# Redesigning a minibinder for a DUF4259 protein, side chain by side chain

Target, a DUF4259 domain-containing protein from Actinomycetes: MGTWDTGHFDNDAAVDFSADLDEVTVERRTEIVRAALLRAVGGDGGDGGDATGGPLDGEVGAAAVAAAALVAAQCPGGPPVESVYGPEEPLPRLPEELRELALLALDRVSLAGSEVRDRWVKADGENGAWHHGMAELRAALTAAITGPGGSD

Starting minibinder, 88 residues: PPLPRRTLIERPHRRDGRRYTIRVVAEEDGGRWYLRAELYDARGRLILAERAPVDARSEREILELADRLYKQARRGSPRPIAQLLALQ

A model of the two together, with the target as the first chain:
Amino acid sequence: MGTWDTGHFDNDAAVDFSADLDEVTVERRTEIVRAALLRAVGGDGGDGGDATGGPLDGEVGAAAVAAAALVAAQCPGGPPVESVYGPEEPLPRLPEELRELALLALDRVSLAGSEVRDRWVKADGENGAWHHGMAELRAALTAAITGPGGSD
Amino acid sequence: PPLPRRTLIERPHRRDGRRYTIRVVAEEDGGRWYLRAELYDARGRLILAERAPVDARSEREILELADRLYKQARRGSPRPIAQLLALQ
Repeated sequence: MGTWDTGHFDNDAAVDFSADLDEVTVERRTEIVRAALLRAVGGDGGDGGDATGGPLDGEVGAAAVAAAALVAAQCPGGPPVESVYGPEEPLPRLPEELRELALLALDRVSLAGSEVRDRWVKADGENGAWHHGMAELRAALTAAITGPGGSD
Repeated sequence: PPLPRRTLIERPHRRDGRRYTIRVVAEEDGGRWYLRAELYDARGRLILAERAPVDARSEREILELADRLYKQARRGSPRPIAQLLALQ
């Protein structure tokens, strides 16, 4: 998987994930986002999860971070997705339940044994730009879940 | 004769179980600049290329267009390269 910078869409898995969103009708896009998050967390109801304790595949992790970035962008005060490599077509309003799922996915991607995380730790240590970007997404999602008012 | 050229993007690409390389190149030909998308097979042979002229652009704008060309080349976008560059 090609990766050229620390941004959430600066890799080929995120580019391909964006293409998948752009290639379907608007009503199908929510489930593509959900599926990307679930793959990192370990499945969506059948449970093949991380029960084996095996490493998290880098393409799965990178797509999950891209999906979480899209969820965070819809949160009040969340960072926008401004990358050329992001989806070109609009997303519908994503269900608020995806905020917690996105946090779970980000937690899984951030653990040792995640290929994406381990590569960035090796390149830049545990406090590099990639980790700061992950923290930014996590902060926006956490604020949206725990903030007063959550009427939107 | 060989033309001045600068590789802006060169990245591996997999499609249909086969390995390729996508390259985006800025090149000068006859006093005019072009952006060129190239697809190479696993043996390094050029199998597809398309180019279009660019208007006078800043380096920042050319790099952004190169990113858009890479995205399009990776997807096999239905838009012709010349049309994408003209929408700038």

The site on the target has two parts. A helical stretch presents the acidic D12, D16, D20, D22 and E23, with V15, S18 and A19 among them. Neighbouring loops supply W4, V84 and Y85, along with more acid in E82 and E88. The binder faces this surface with its first helix and first strand.

Every structure and outcome here is computed by structure prediction, and none is measured in a lab. Each mutant is made from, and compared with, the template: the best design up to that point. Changes always refer to binder residues.

## W33H

Q: Does W33H affect how the binder binds the target?

A: It doesn't appear to: predicted binding is about the same. Position 33 lies on the third strand, where neither tryptophan nor the smaller histidine keeps steady contact with the target. The template retains W33.

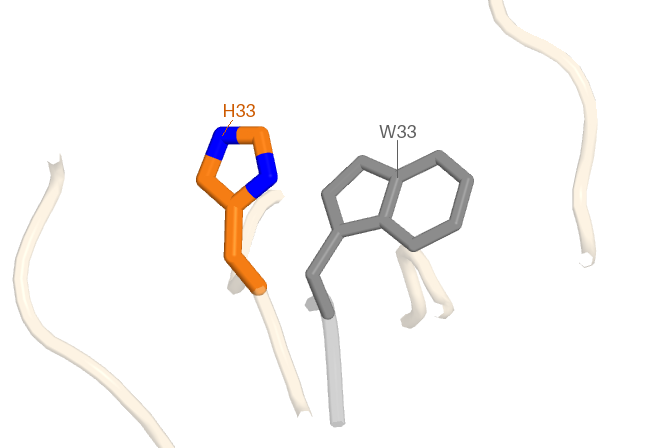
Close-up of W33H, with the old side chain gray and the new one orange; target residues, blue in these close-ups, are too distant to appear. Each close-up shows one of several predicted models, with close polar atoms joined by dashes; the text goes by what most predictions agree on, which may be fewer bonds.

## E50D

Q: What's the verdict on E50D?

A: Neutral, with predicted binding essentially unchanged. The change shortens an acidic side chain on the fourth strand, and neither version engages the target consistently. E50 stays.

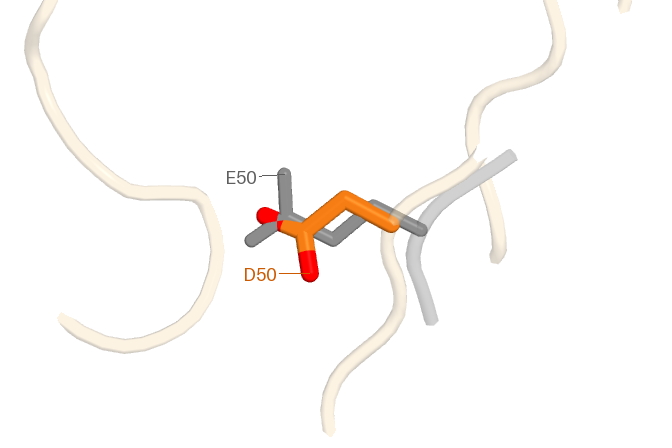
Close-up of E50D, with no target residue near enough to draw.

## D67A

Q: Does D67A leave the binder better or worse off than the template?

A: Better, in predicted binding. On the first helix, D67 lies against the target's V84 and Y85 and hydrogen-bonds to Y85. Alanine gives up that bond but still touches both residues. A methyl group plausibly suits this greasy patch better than a carboxylate, which is costly to bury and unwelcome near an acidic surface.

Other binder residues adjust. I9 now meets Y85, and R60 reaches V84 and the backbone of E82, while R68 leaves V84 and Y70 leaves W4 and Y85. This mutant becomes the template.

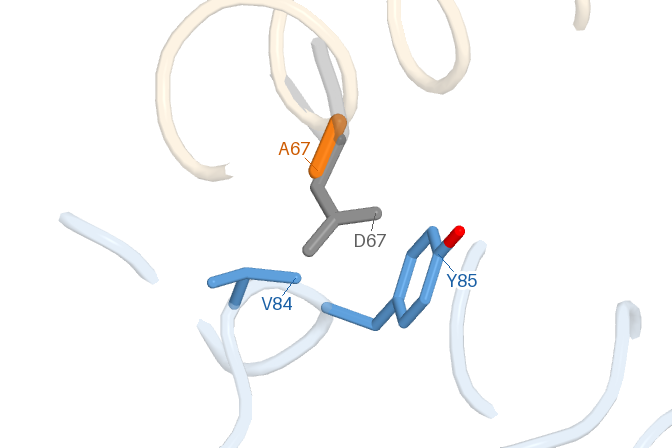
D67A beside target V84 and Y85, with the old binder laid onto the new pose.

## R75N

Q: In short, what is the expected effect of R75N?

A: It is expected to diminish binding greatly. From the first helix, R75 forms salt bridges with the target's D20 and E23, rests on A19 and hydrogen-bonds to the backbone of D16. With asparagine, no reliable binding arrangement emerges, probably because a short, neutral side chain cannot pair with those acids as arginine does. R75 stays.

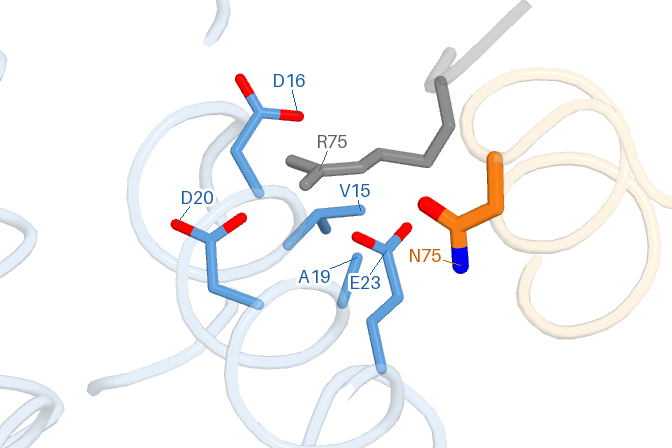
R75N with target V15, D16, A19, D20 and E23.

## R60E

Q: How does R60E look for binding?

A: Poor: predicted binding deteriorates sharply. R60, on the first helix, hydrogen-bonds to the backbone of the target's E82 and leans on V84. Glutamate holds neither contact, and its negative charge may be repelled by the acidic loop. The losses spread, as I9 parts from Y85, K71 from D22 and R75 from the D16 backbone. The template keeps R60.

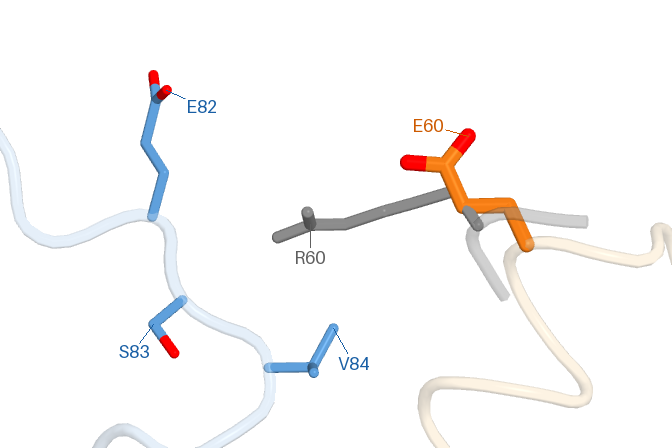
R60E with target E82, S83 and V84.

## I9V

Q: Does the I9V mutant enhance binding?

A: No, it reduces predicted binding by a wide margin. I9 extends from the first strand to the ring of the target's Y85. Valine is one carbon shorter and only grazes it, which suggests that this hydrophobic contact depends on reach. I9 is retained.

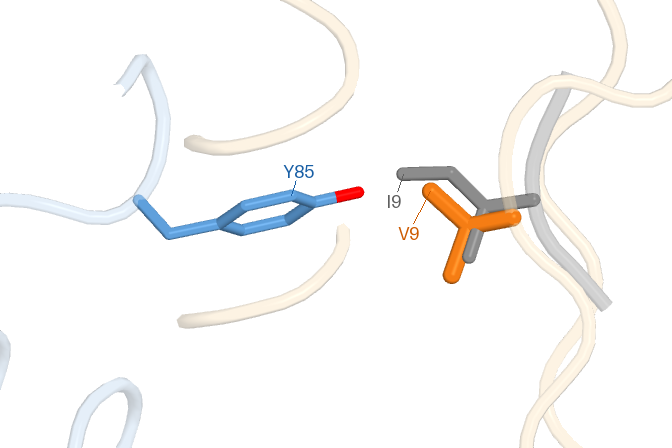
I9V next to target Y85.

## I62L+E64K

Q: Does I62L+E64K make a difference to binding?

A: It seems to: predicted binding improves. Both positions are on the first helix. Residue 62 has no lasting target contact as either isoleucine or leucine. At 64, lysine preserves glutamate's contact with the target's V84 and adds one with E88. Swapping negative for positive charge beside an acidic loop is a plausible explanation, but neither change is tested alone, so the credit belongs to the pair. Both enter the template.

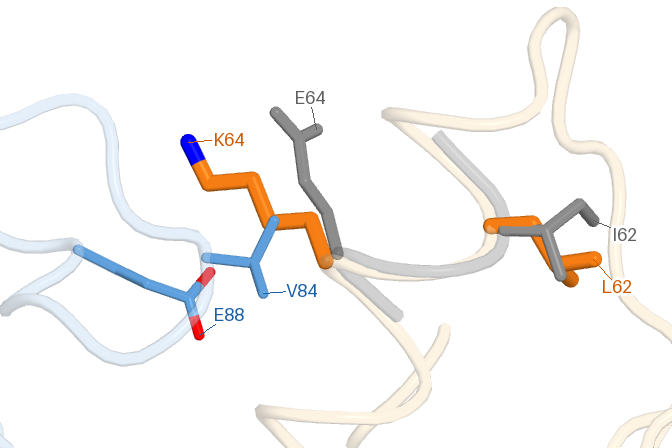
Close-up of I62L+E64K with target V84 and E88.

## K71Y

Q: What's the verdict on K71Y?

A: Unfavourable, with much weaker predicted binding. K71, on the first helix, spans both parts of the site. It lies against the target's V15 and Y85, forms salt bridges with D22 and E88, and hydrogen-bonds to the G86 backbone. The tyrosine mutant has no dependable modelled position on the target. Losing the charged tip is a likely cause, and the bulky ring may add to the problem. K71 stays.

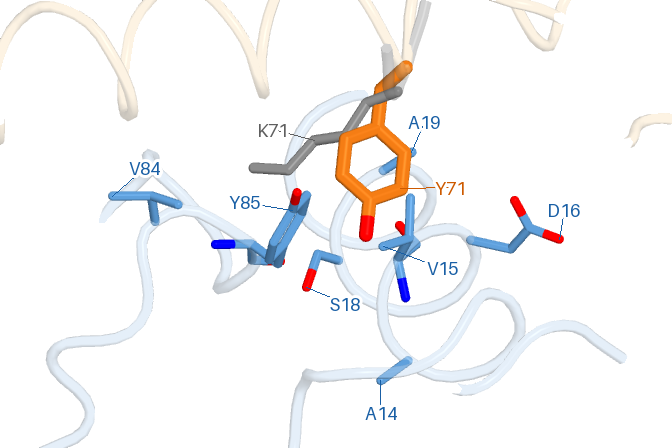
K71Y laid onto the earlier design's pose, with target A14, V15, D16, S18, A19, V84 and Y85.

## R60N+K71L

Q: Is predicted binding better or worse with R60N+K71L?

A: Far worse. N60 touches the target's W4 instead of bonding to the E82 backbone. L71 keeps the nonpolar contacts with V15 and Y85 but loses lysine's links to D22, E88 and G86. The binder shifts: R75 gains a salt bridge with D22 but loses the D16 backbone, I9 leaves Y85 and K64 leaves E88. Each change removes a positive charge, and their effects cannot be separated. Neither is kept.

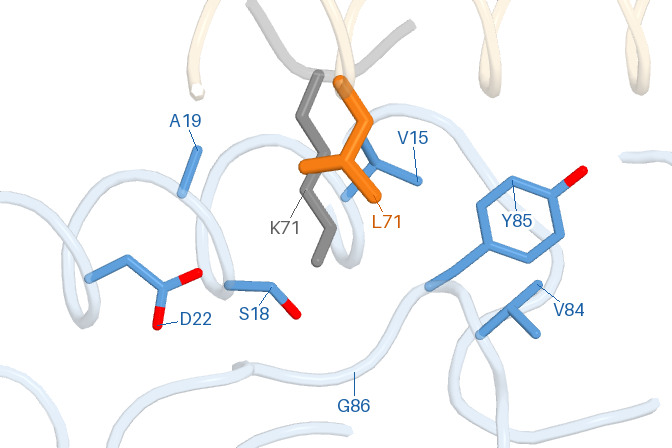
The K71L change of this mutant, with target V15, S18, A19, D22, V84, Y85 and G86.

## D29E

Q: What effect is D29E expected to have?

A: Essentially none on predicted binding. This second-strand position makes no sustained contact with the target, whichever acid occupies it. The template keeps D29.

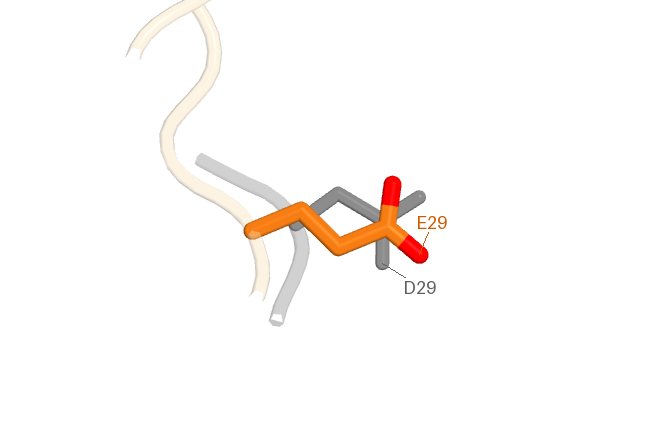
Close-up of D29E, with no target residue within drawing range.

## R74K

Q: How does R74K look?

A: Poor, as predicted binding falls. R74, on the first helix, forms salt bridges with the target's D12 and D16. Lysine keeps both and also touches V15, although K71 loses its bridge to E88. The local contacts don't readily explain the decline; perhaps arginine's broad guanidinium group holds the aspartates better than a single amine can. R74 stays.

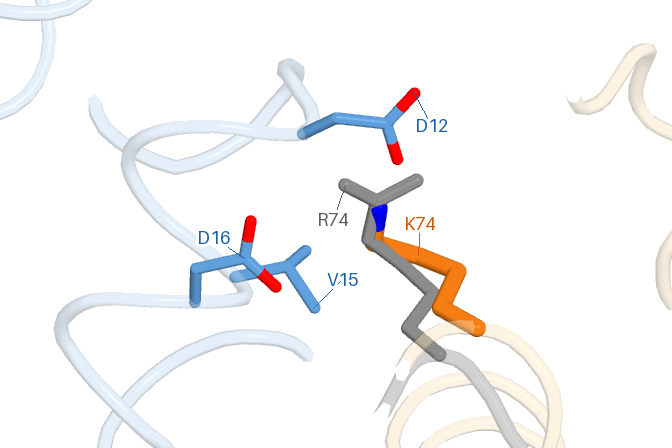
R74K with target D12, V15 and D16.

## R75D

Q: Does R75D enhance binding?

A: No, predicted binding drops steeply, and the mutant cannot be placed on the target with confidence. Aspartate puts a negative charge where arginine pairs with the target's D20 and E23, presumably turning attraction into repulsion. The change is discarded.

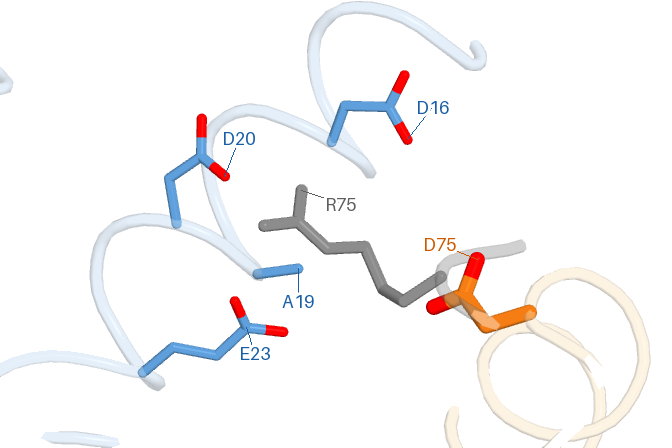
R75D with target D16, A19, D20 and E23.

## P12V+R68Q

Q: Does P12V+R68Q affect binding?

A: It seems to: predicted binding weakens. On the first strand, binder position 12 only brushes the target's D12, as proline or valine. On the first helix, R68 has a salt bridge with the target's E88, which glutamine trades for a hydrogen bond. K64 takes up a bridge to E88, while K71 loses E88 and Y85 and gains A19. The missing charge may matter, but so might the proline's effect on the backbone. Neither change is carried forward.

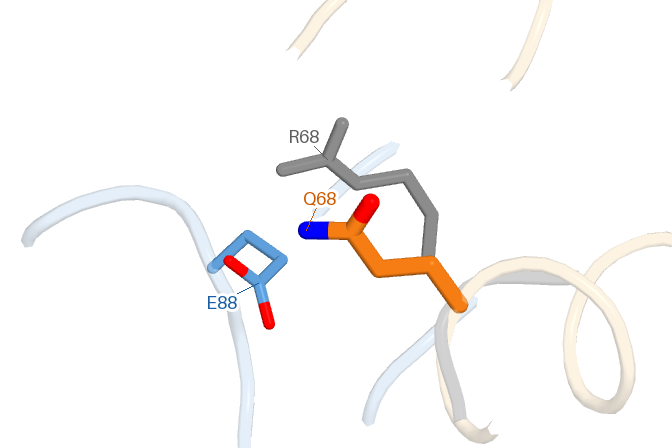
The R68Q change of this mutant, beside target E88.

## R74N

Q: What's the verdict on R74N?

A: Unfavourable, with a large drop in predicted binding. Asparagine hydrogen-bonds to the target's D16 and the D12 backbone and touches V15, but the salt bridges are gone. Elsewhere, binder R11 and Y70 gain contacts with Y85, and K64 loses E88. Taken with the smaller loss for lysine, this suggests that charge matters here and arginine delivers it best. R74 remains.

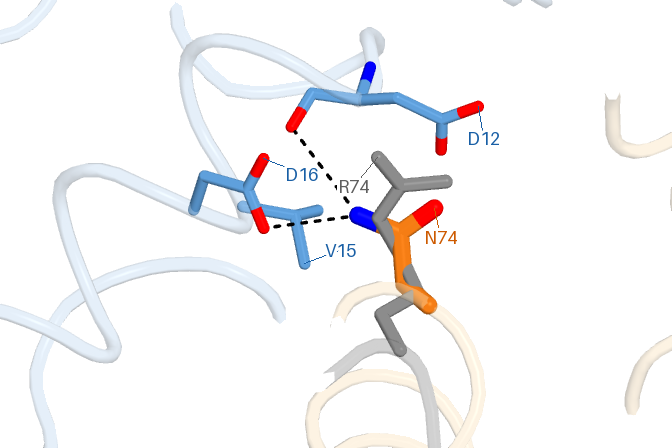
R74N with target D12, V15 and D16.

## L87A

Q: Does L87A come out better or worse than the template?

A: Better, according to the prediction. Position 87 sits in a loop at the binder's C-terminal end, and neither residue has a stable contact with the target. The only interface difference is the loss of K71's salt bridge to the target's E88, so the contacts don't explain the gain. This mutant becomes the template.

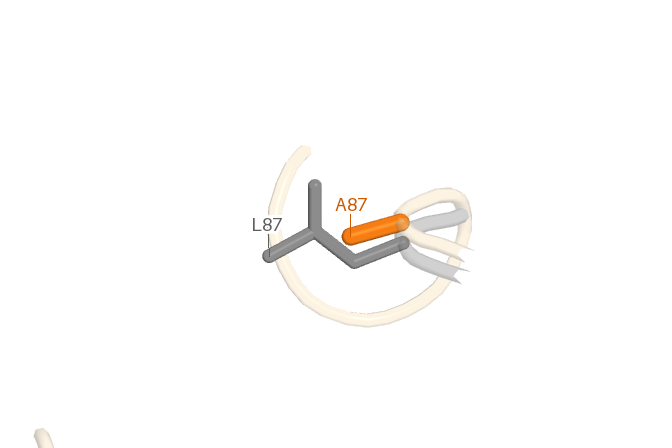
Close-up of L87A, with no target residue close enough to show.

## K71V

Q: What should we expect from K71V?

A: It is expected to diminish binding severely. Valine still touches the target's V15 but loses Y85, D22 and the G86 backbone. The binder moves, separating I9 from Y85 and R68 from E88. Like tyrosine and leucine, valine lacks lysine's flexible chain and charged tip, a combination this position seems to need. K71 stays.

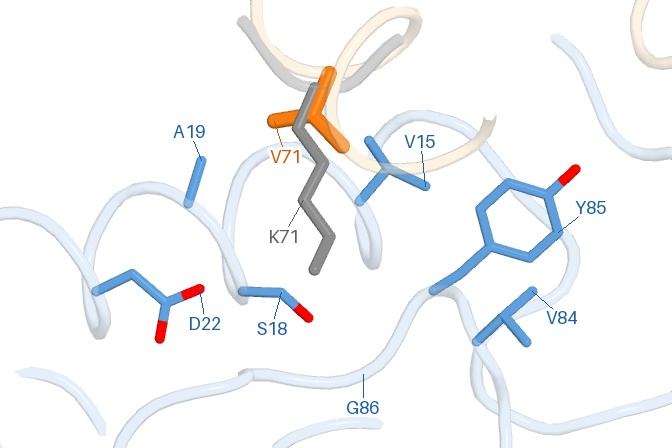
K71V with target V15, S18, A19, D22, V84, Y85 and G86.

## R75H

Q: How does R75H look for binding?

A: Poor, with far weaker predicted binding. Histidine keeps the contacts with the target's A19 and D16 backbone and hydrogen-bonds to E23, while K71 regains its bridge to E88. But histidine is mostly uncharged at neutral pH, and the salt bridges to D20 and E23 disappear. As with asparagine and aspartate, the absence of a long, positive side chain is the likely cause. R75 stays.

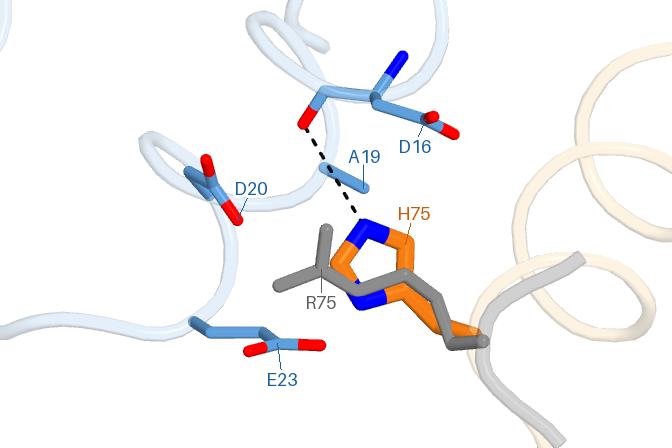
R75H with target D16, A19, D20 and E23.

## What this target wants

The best design carries I62L+E64K+D67A+L87A. Its modelled interface is confident, and its predicted binding is far better than the starting design's.

Final sequence: PPLPRRTLIERPHRRDGRRYTIRVVAEEDGGRWYLRAELYDARGRLILAERAPVDARSERELLKLAARLYKQARRGSPRPIAQLLAAQ

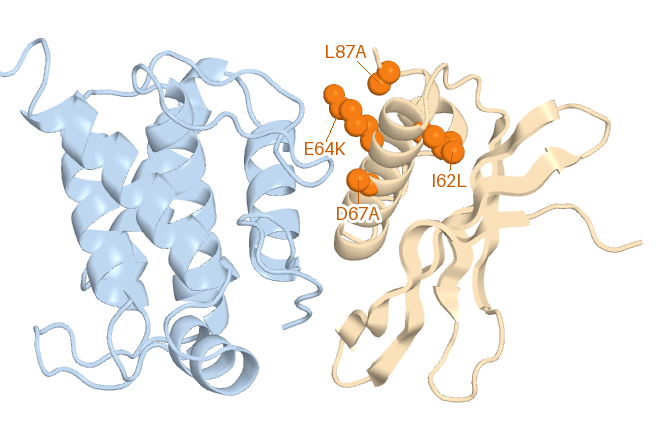
The final complex, with the target pale blue, the binder pale orange and the side chains that differ from the start shown as orange spheres.

The predictions favour long, positive side chains along the binder's first helix. They prefer arginine at 74 for the target's D12 and D16, arginine at 75 for D20 and E23, and lysine at 71 to reach D22 and the G86 backbone across V15 and Y85. R60 holds the E82 backbone. K64 on V84 and R68 on E88 fit the same pattern, though both are tested only in paired changes.

Around the target's V84 and Y85, the predictions favour well-sized nonpolar residues: a small alanine at 67 and the full reach of isoleucine at 9. Binder R11 against W4, and Y70 against D12 and V15, complete the interface but are never varied. Away from it, alanine is preferred at 87 for unclear reasons, and the swaps at 29, 33 and 50 make little difference.

The modelled outcomes argue against acids at 60, 67 or 75, against shortening I9, and against giving up the charge at 71, 74 or 75, even for a residue that keeps some hydrogen bonds or nonpolar contacts.